# Engineering an antibody Fv against a phasin family protein

The target was a phasin family protein from Hufsiella arboris.

Target sequence: MAILNVSDLLNTMLGAAKESAAEKWPVMKDLATLSFKNISQNLVQIELMKLKGTITEEQSKLLIEMQKNAFKMMLLAQETVGLLIVEHTLNAALDAVRAVVNTAVGWTII

Starting Fv, numbered sequentially along each chain: VH: QVQLVQSGAEVKKPGASVKVSCKASGYNLRYSIFNWVRQAPGQGLEWMGNIQLGGGYINYNEKFKNRVTMTRDTSTSTVYMELSSLRSEDTAVYYCARGLLASRGYWGQGTLVTVSS VL: DIVMTQSPDSLAVSLGERATINCKSSQSLLYEEVDADFLTWYQQKPGQPPKLLIYWASIRASGVPDRFSGSGSGTDFTLTISSLQAEDVAVYYCQNYYDSTATFGGGTKVEIK

Predicted complex (target, then binder):
Amino acid sequence: MAILNVSDLLNTMLGAAKESAAEKWPVMKDLATLSFKNISQNLVQIELMKLKGTITEEQSKLLIEMQKNAFKMMLLAQETVGLLIVEHTLNAALDAVRAVVNTAVGWTII
Amino acid sequence: QVQLVQSGAEVKKPGASVKVSCKASGYNLRYSIFNWVRQAPGQGLEWMGNIQLGGGYINYNEKFKNRVTMTRDTSTSTVYMELSSLRSEDTAVYYCARGLLASRGYWGQGTLVTVSS
Amino acid sequence: DIVMTQSPDSLAVSLGERATINCKSSQSLLYEEVDADFLTWYQQKPGQPPKLLIYWASIRASGVPDRFSGSGSGTDFTLTISSLQAEDVAVYYCQNYYDSTATFGGGTKVEIK
Repeated sequence: MAILNVSDLLNTMLGAAKESAAEKWPVMKDLATLSFKNISQNLVQIELMKLKGTITEEQSKLLIEMQKNAFKMMLLAQETVGLLIVEHTLNAALDAVRAVVNTAVGWTII
Repeated sequence: QVQLVQSGAEVKKPGASVKVSCKASGYNLRYSIFNWVRQAPGQGLEWMGNIQLGGGYINYNEKFKNRVTMTRDTSTSTVYMELSSLRSEDTAVYYCARGLLASRGYWGQGTLVTVSS
Repeated sequence: DIVMTQSPDSLAVSLGERATINCKSSQSLLYEEVDADFLTWYQQKPGQPPKLLIYWASIRASGVPDRFSGSGSGTDFTLTISSLQAEDVAVYYCQNYYDSTATFGGGTKVEIK
């Protein structure tokens, strides 16, 4: 069983996001870091709440979709990058942690 | 399942360096985090640092920061730990372990490094 | 780095009696945003790598007997073995995993009195 850690998730997502965003990473880094920290915290919280029986699979999926939308809105508001780069960066970050997160939680939430 | 196979035992003189390898096999390895932990004879566990295989981020324990270098080879799923300026107190078994995301029983077999003059 | 301090260094307990091991961290391991303590307990027997017992300070890992329990929060944590068995003779370590570091306590050797 995998045990999620906020810093490990965050650093993993940042590594993948940096590779995906390439030359645009410097202008995305600060807001992306803030958003990925929130996503990482939510993922750990979902695992903990599932162990306590205080969250459902459907609620978990909804929380993650809300965070994904917040990421896109936050980065697009900078007006320095377009939707394609923002979506590719988010997807790369989530892909990097997908197997570990879904295995640890036991639901397909990302 | 994930398996971690480490390089063989080494005998070194004080002042030399040692590089221990840890080859991972299994699935879900791309962005996995690997910890290096050592244990001197009759002593406790001492965390040295970790390294991410894919993304490549590294954290060192401050105690070792000036003497340890961690590297990786993503094509062979292998991580390395190099400790320089060896002293007799560096005699220990050096373990690689999959990070907190997979810490449950995913430890290498250990590599004995003996530093003697 | 977060420093982990265990006490006692060794402990002798009669079979069937309670063993209590304490661990202190140099800073809080309570991650307030997720309301969880990022503290792990390990058991290590001679010649073996460590085995995970407890995570998030109080959650038993799969296959760990009910006699093992973890408690505490923030900077002070306790591992309790409610009724010591012969197979529980080992060294026990606490470990922080609050950030990307994974520092260990000094260990507590548990023996049968």

All structures and effects on binding were computed rather than measured, with each verdict resting on a model's assessment of the predicted interface.

## Aromatic contacts and the heavy CDR-H2 loop

The first variant combined heavy Tyr31Thr (CDR-H1) with heavy Tyr57Glu (CDR-H2) and greatly underperformed the starting reference in silico. Heavy Tyr31 had packed against target Thr12, Ala16 and Ala96, while heavy Tyr57 had contacted target Asn11 and hydrogen-bonded to Asp8. No reliable pose emerged. Lost ring packing or repulsion between glutamate and target Asp8 may have been responsible.

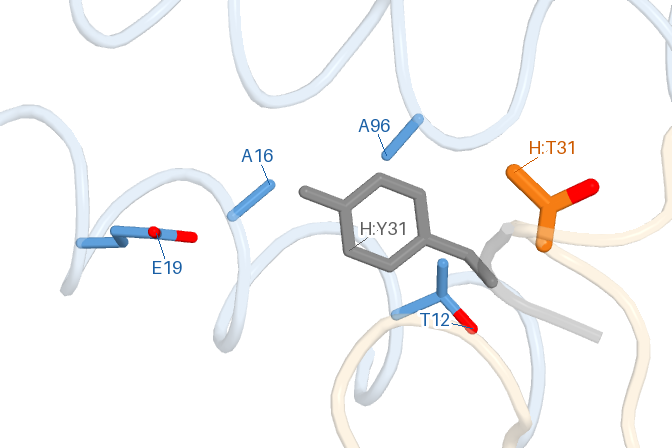
Heavy Tyr31Thr with target Thr12, Ala16, Glu19 and Ala96 (old side chain gray, new orange, target blue). Only one of the repeated predictions is pictured each time, with dashes for its possible hydrogen bonds; the text counts only contacts that most of the models share.

Heavy Ser103Tyr (CDR-H3) with light Tyr97Gly (CDR-L3) was predicted to be very harmful. The serine had only grazed target Ile3, whereas light Tyr97 had packed against target Ile3 and Asn5, bonding to the latter through its own backbone. The variant could not be placed confidently, leaving crowding and added flexibility as possible causes.

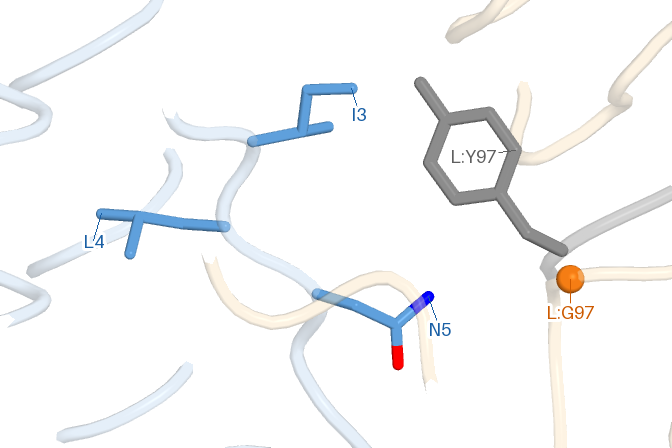
Light Tyr97Gly with target Ile3, Leu4 and Asn5.

Pairing heavy Asn28Tyr (CDR-H1) with light Phe38Ser (CDR-L1) gave a variant that underperformed in silico. Heavy position 28 still contacted target Ala99, but light Ser38 merely brushed target Asn5, where phenylalanine had covered Asn5 and Val6. The missing hydrophobic surface seemed the likelier cause.

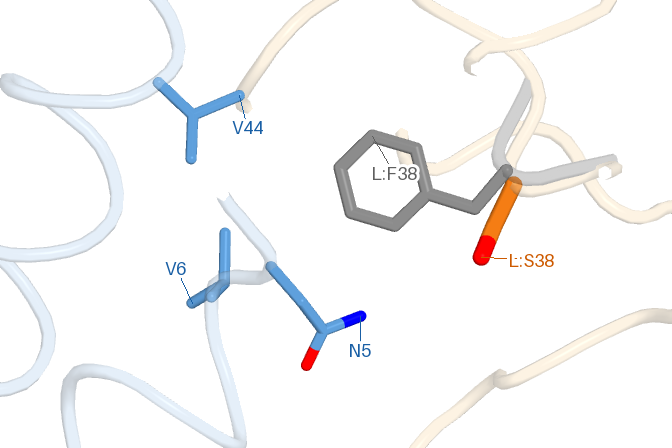
Light Phe38Ser with target Asn5, Val6 and Val44.

Heavy Tyr57Phe was predicted to be harmless, but was not kept. Removing the hydroxyl eliminated the hydrogen bond to target Asp8 while the ring stayed against Asn11, suggesting that this bond was dispensable.

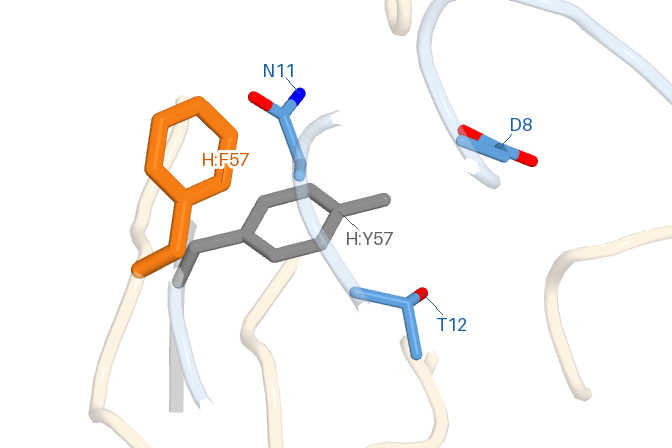
Heavy Tyr57Phe with target Asp8, Asn11 and Thr12.

Heavy Gly56Asp (CDR-H2) with light Tyr97Ser outperformed the reference in silico, and both were carried forward. Where glycine had made no steady contact, aspartate formed a salt bridge with target Lys18. Light Ser97 lost the ring's packing but preserved the backbone hydrogen bond to target Asn5. The new charge pair plausibly helped, although neither mutation was tested alone.

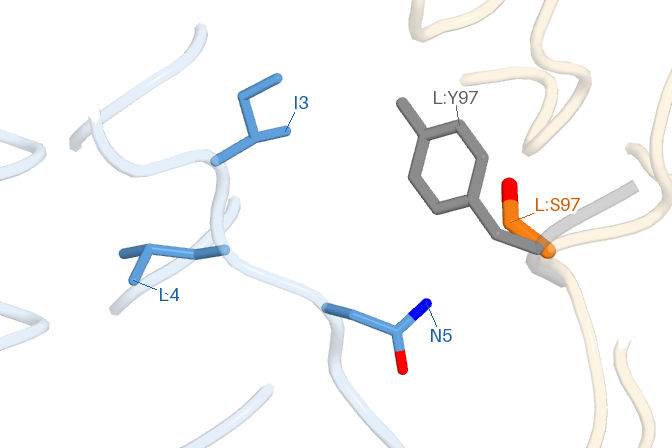
Light Tyr97Ser with target Ile3, Leu4 and Asn5.

Light Ala36Tyr (CDR-L1) underperformed the new reference by a wide margin in silico. Alanine had made only glancing contact with target Leu48, and the variant had no dependable pose. The loop may have lacked room for a ring.

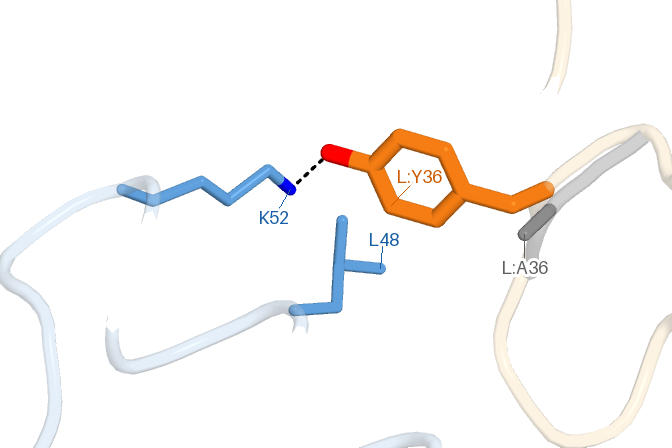
Light Ala36Tyr with target Leu48 and Lys52.

Together, heavy Arg30Lys (CDR-H1) and heavy Gln52Ala (CDR-H2) were predicted to be harmful. Lysine maintained the salt bridge with target Glu19, but alanine could not replace glutamine's hydrogen bond to the backbone of target Asn11. That loss offered the simpler explanation.

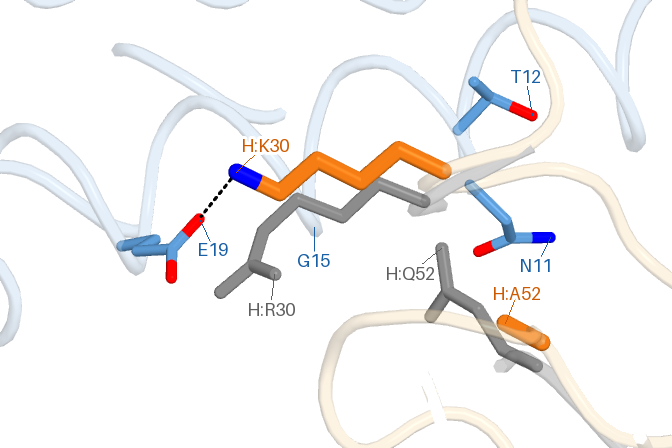
Heavy Arg30Lys and Gln52Ala with target Asn11, Thr12, Gly15 and Glu19.

A variant carrying heavy Asp56Ala and light Ser62Thr (CDR-L2) underperformed sharply in silico. Alanine still touched target Lys18 but could not pair with its charge, and heavy Tyr31 and Gln52 also lost contacts. Light position 62 barely reached target Met1 either way, which supported a role for the salt bridge.

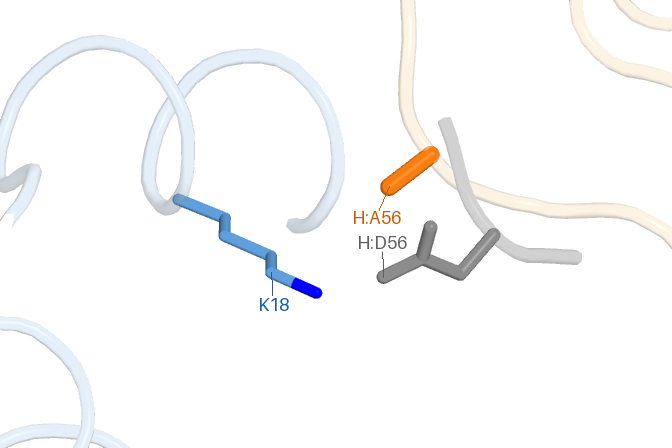
Heavy Asp56Ala with target Lys18.

## CDR-H3 and the light chain around the target's N-terminus

Heavy Leu101Lys (CDR-H3) with light Tyr31Trp (CDR-L1) roughly matched the reference in silico and was not retained. Leucine had skimmed target Ile3 and Leu4, whereas lysine contacted Asn5 and formed a salt bridge with Asp8. Tryptophan preserved tyrosine's packing against target Val6 and Gln41 and its hydrogen bond to Gln41. An added salt bridge thus did not guarantee a predicted gain.

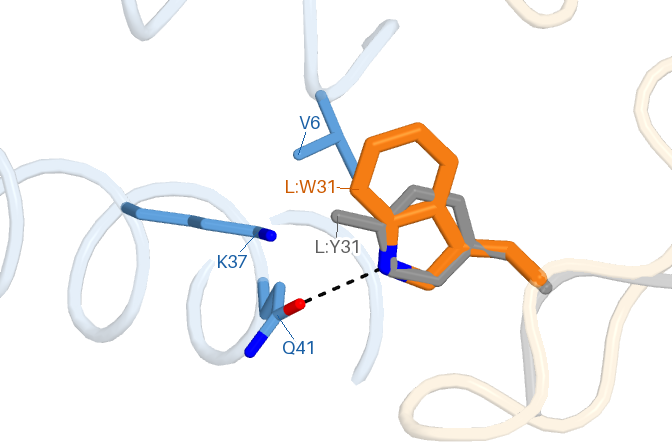
Light Tyr31Trp with target Val6, Lys37 and Gln41.

The framework mutation light Tyr55Val was predicted to be harmless, and the reference stood. Valine gave up contact with target Met1 but still met Ile3, implying that a large ring was unnecessary here.

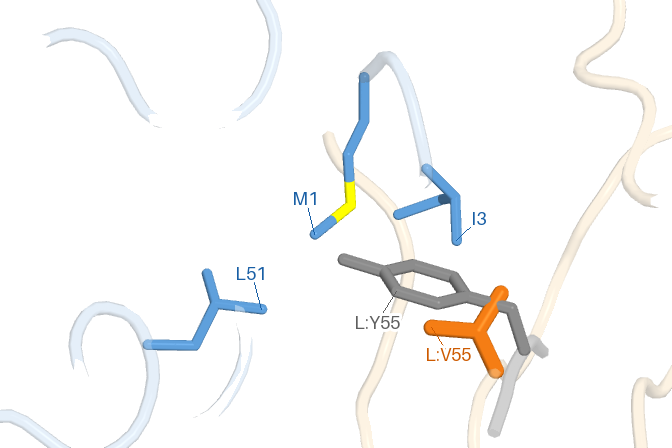
Light Tyr55Val with target Met1, Ile3 and Leu51.

For heavy Arg104Leu (CDR-H3), the predicted effect was very harmful. Arginine had rested against target Ala2, while leucine found no steady partner. New contacts from heavy Leu100 and Leu101 apparently failed to compensate.

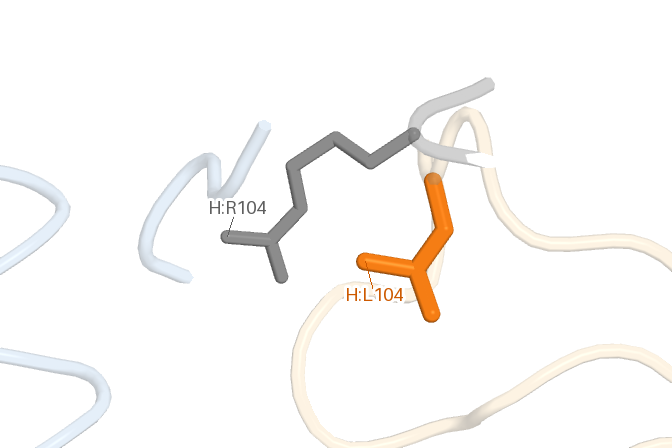
Heavy Arg104Leu, with the old binder laid onto the new pose.

Combining heavy Leu101Gly with light Tyr31Lys produced a variant that greatly underperformed in silico. It replaced a marginal leucine and the ring that had engaged target Val6 and Gln41, and yielded no trustworthy pose. Glycine may have loosened CDR-H3, or nearby target Lys37 may have repelled the new lysine.

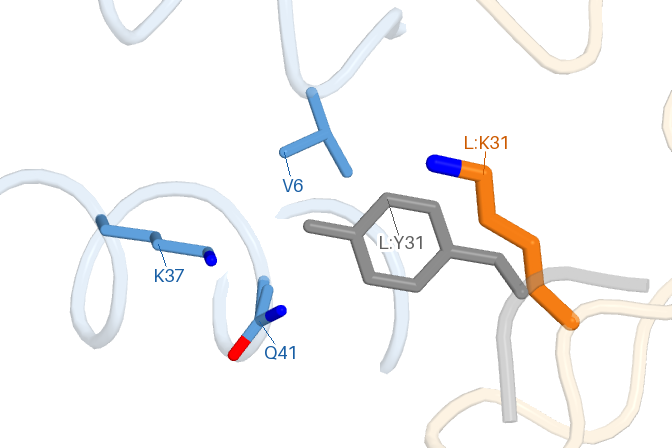
Light Tyr31Lys with target Val6, Lys37 and Gln41.

Heavy Arg30Lys with heavy Arg104Tyr was predicted to be strongly harmful. The arginines had contacted target Glu19 and Ala2, respectively, but the new complex was too uncertain to interpret. Because heavy Lys30 had previously kept its salt bridge, suspicion fell on the loss of heavy Arg104.

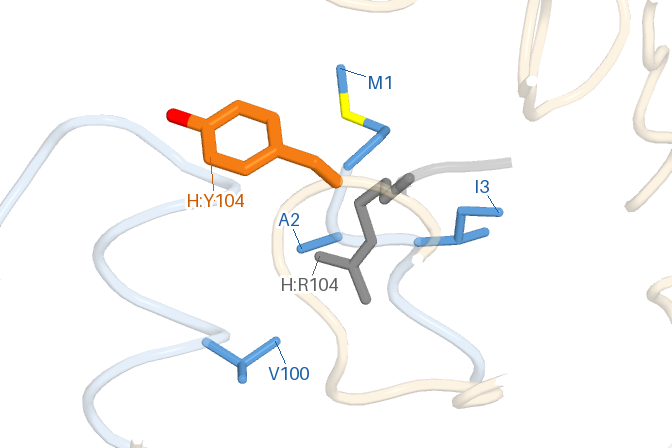
Heavy Arg104Tyr with target Met1, Ala2, Ile3 and Val100.

On its own, light Phe38Leu severely underperformed in silico. Phenylalanine had packed against target Asn5 and Val6, but leucine held no steady contact. Taken with the earlier serine variant, this suggested that the site needed the ring's reach and flat shape as well as hydrophobicity.

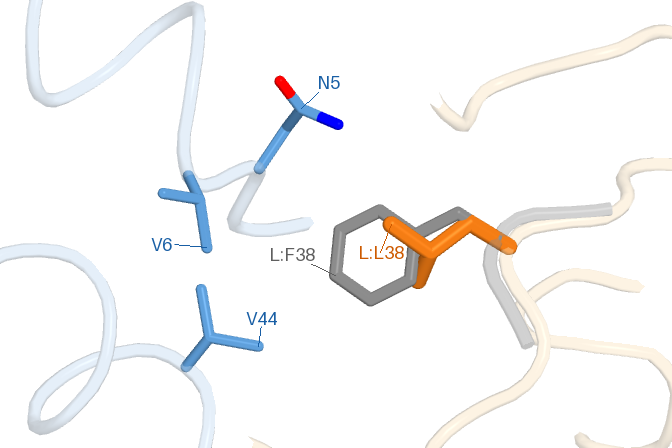
Light Phe38Leu with target Asn5, Val6 and Val44.

## CDR-H1 and CDR-L1 against the target helices

Heavy Tyr31Phe with light Tyr31Asp was predicted to be helpful, and this variant became the reference. Heavy Phe31 retained packing against target Thr12, Gly15, Ala16 and Glu19, losing the hydrogen bond to Glu19. Light Asp31 lost contact with target Val6 but still hydrogen-bonded to Gln41. Its charge may have suited nearby target Lys37, although no salt bridge was seen and neither mutation was isolated.

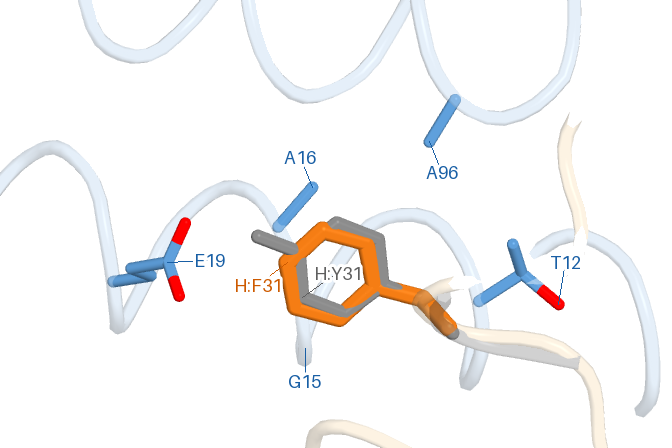
Heavy Tyr31Phe with target Thr12, Gly15, Ala16, Glu19 and Ala96.

Heavy Ser32Ala (CDR-H1) outperformed that reference in silico and was carried forward. Neither residue steadily touched the target. However, heavy Tyr27 gained packing against target Val100, while heavy Asn28 reached target Ala96 and hydrogen-bonded to the backbone of Asp95. Removing the hydroxyl probably acted indirectly, letting the loop settle against this helix.

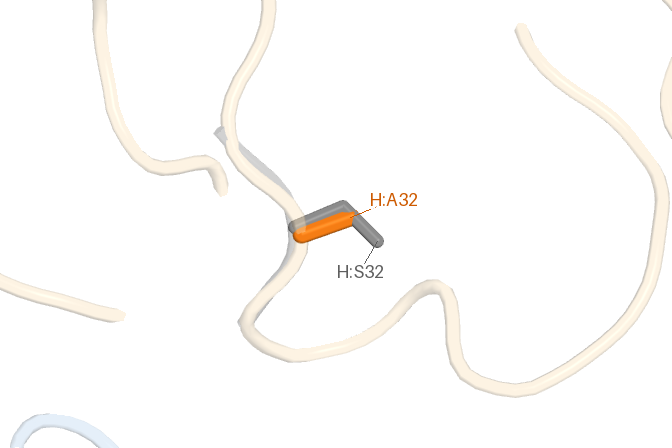
Heavy Ser32Ala, with no target residue close enough to draw.

With light Asp31Asn and light Ala36Pro, the design underperformed in silico. Proline contacted target Val44, where alanine had grazed Leu48, but asparagine lost the hydrogen bond to target Gln41. Light Glu33 also let go of target Gln41 and Gln45. Either the missing charge or proline's rigid backbone could have shifted CDR-L1.

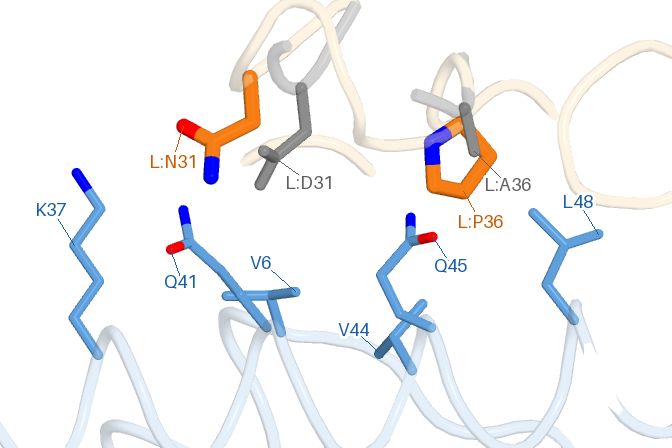
Light Asp31Asn and Ala36Pro with target Val6, Lys37, Gln41, Val44, Gln45 and Leu48.

## The surface around target Ala2 and Ile3

Heavy Ser103Met with light Tyr55Ser was predicted to be harmless and was not adopted. Heavy Ser103 had scarcely reached target Met1, whereas methionine packed against Ile3. Light position 55 exchanged target Ile3 for Ala2, with serine hydrogen-bonding to its backbone. These changes may have offset one another.

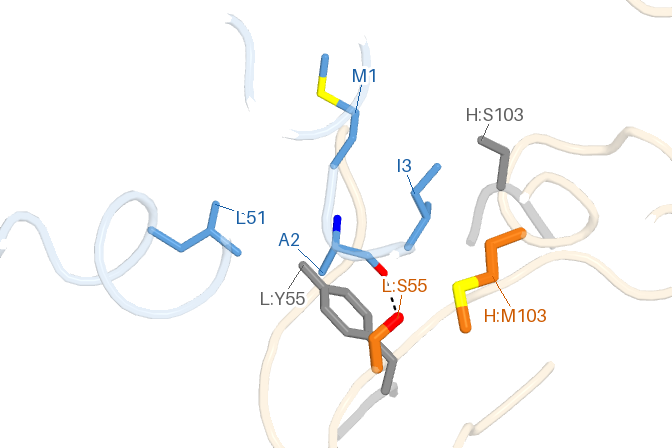
Light Tyr55Ser and heavy Ser103Met with target Met1, Ala2, Ile3 and Leu51.

## The whole interface

The best design carried heavy Tyr31Phe, Ser32Ala and Gly56Asp with light Tyr31Asp and Tyr97Ser. It greatly outperformed the start in silico, and its interface was confidently predicted.

Final sequence: VH: QVQLVQSGAEVKKPGASVKVSCKASGYNLRFAIFNWVRQAPGQGLEWMGNIQLGGDYINYNEKFKNRVTMTRDTSTSTVYMELSSLRSEDTAVYYCARGLLASRGYWGQGTLVTVSS VL: DIVMTQSPDSLAVSLGERATINCKSSQSLLDEEVDADFLTWYQQKPGQPPKLLIYWASIRASGVPDRFSGSGSGTDFTLTISSLQAEDVAVYYCQNSYDSTATFGGGTKVEIK

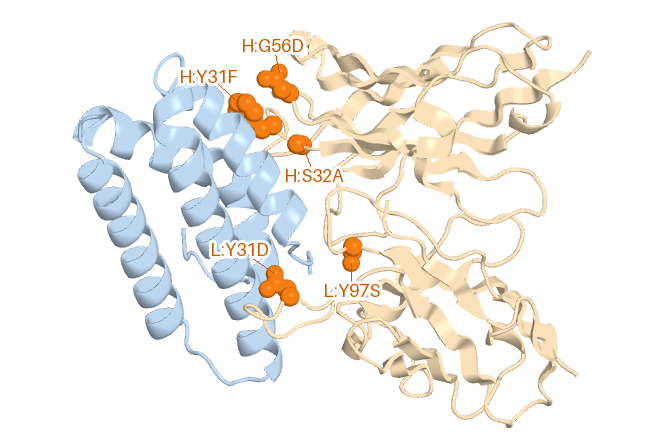
The final complex, with the target pale blue, the binder pale orange and side chains that differ from the start as orange spheres.

On the heavy chain, the predictions favored an aromatic ring at 31 against the target helix from Thr12 to Glu19, an acid at 56 for target Lys18, and a base at 30 for target Glu19. They also favored heavy Gln52 and a ring at heavy 57 beside target Asn11, alanine at heavy 32 while Tyr27 and Asn28 met the target's Asp95 to Val100 stretch, and arginine at heavy 104.

On the light chain, they favored Phe38 against target Val6 and Val44, aspartate at 31 facing target Gln41, and a backbone hydrogen bond from 97 to target Asn5. Light Val34 and Trp56 supplied further packing but were never varied, while light 55 tolerated smaller residues.

The clearest changes to avoid were leucine at light 38 or heavy 104 and tyrosine at light 36. Paired mutations also argued, less directly, against lysine at light 31, glycine at heavy 101 or light 97, and removing the charge at heavy 56.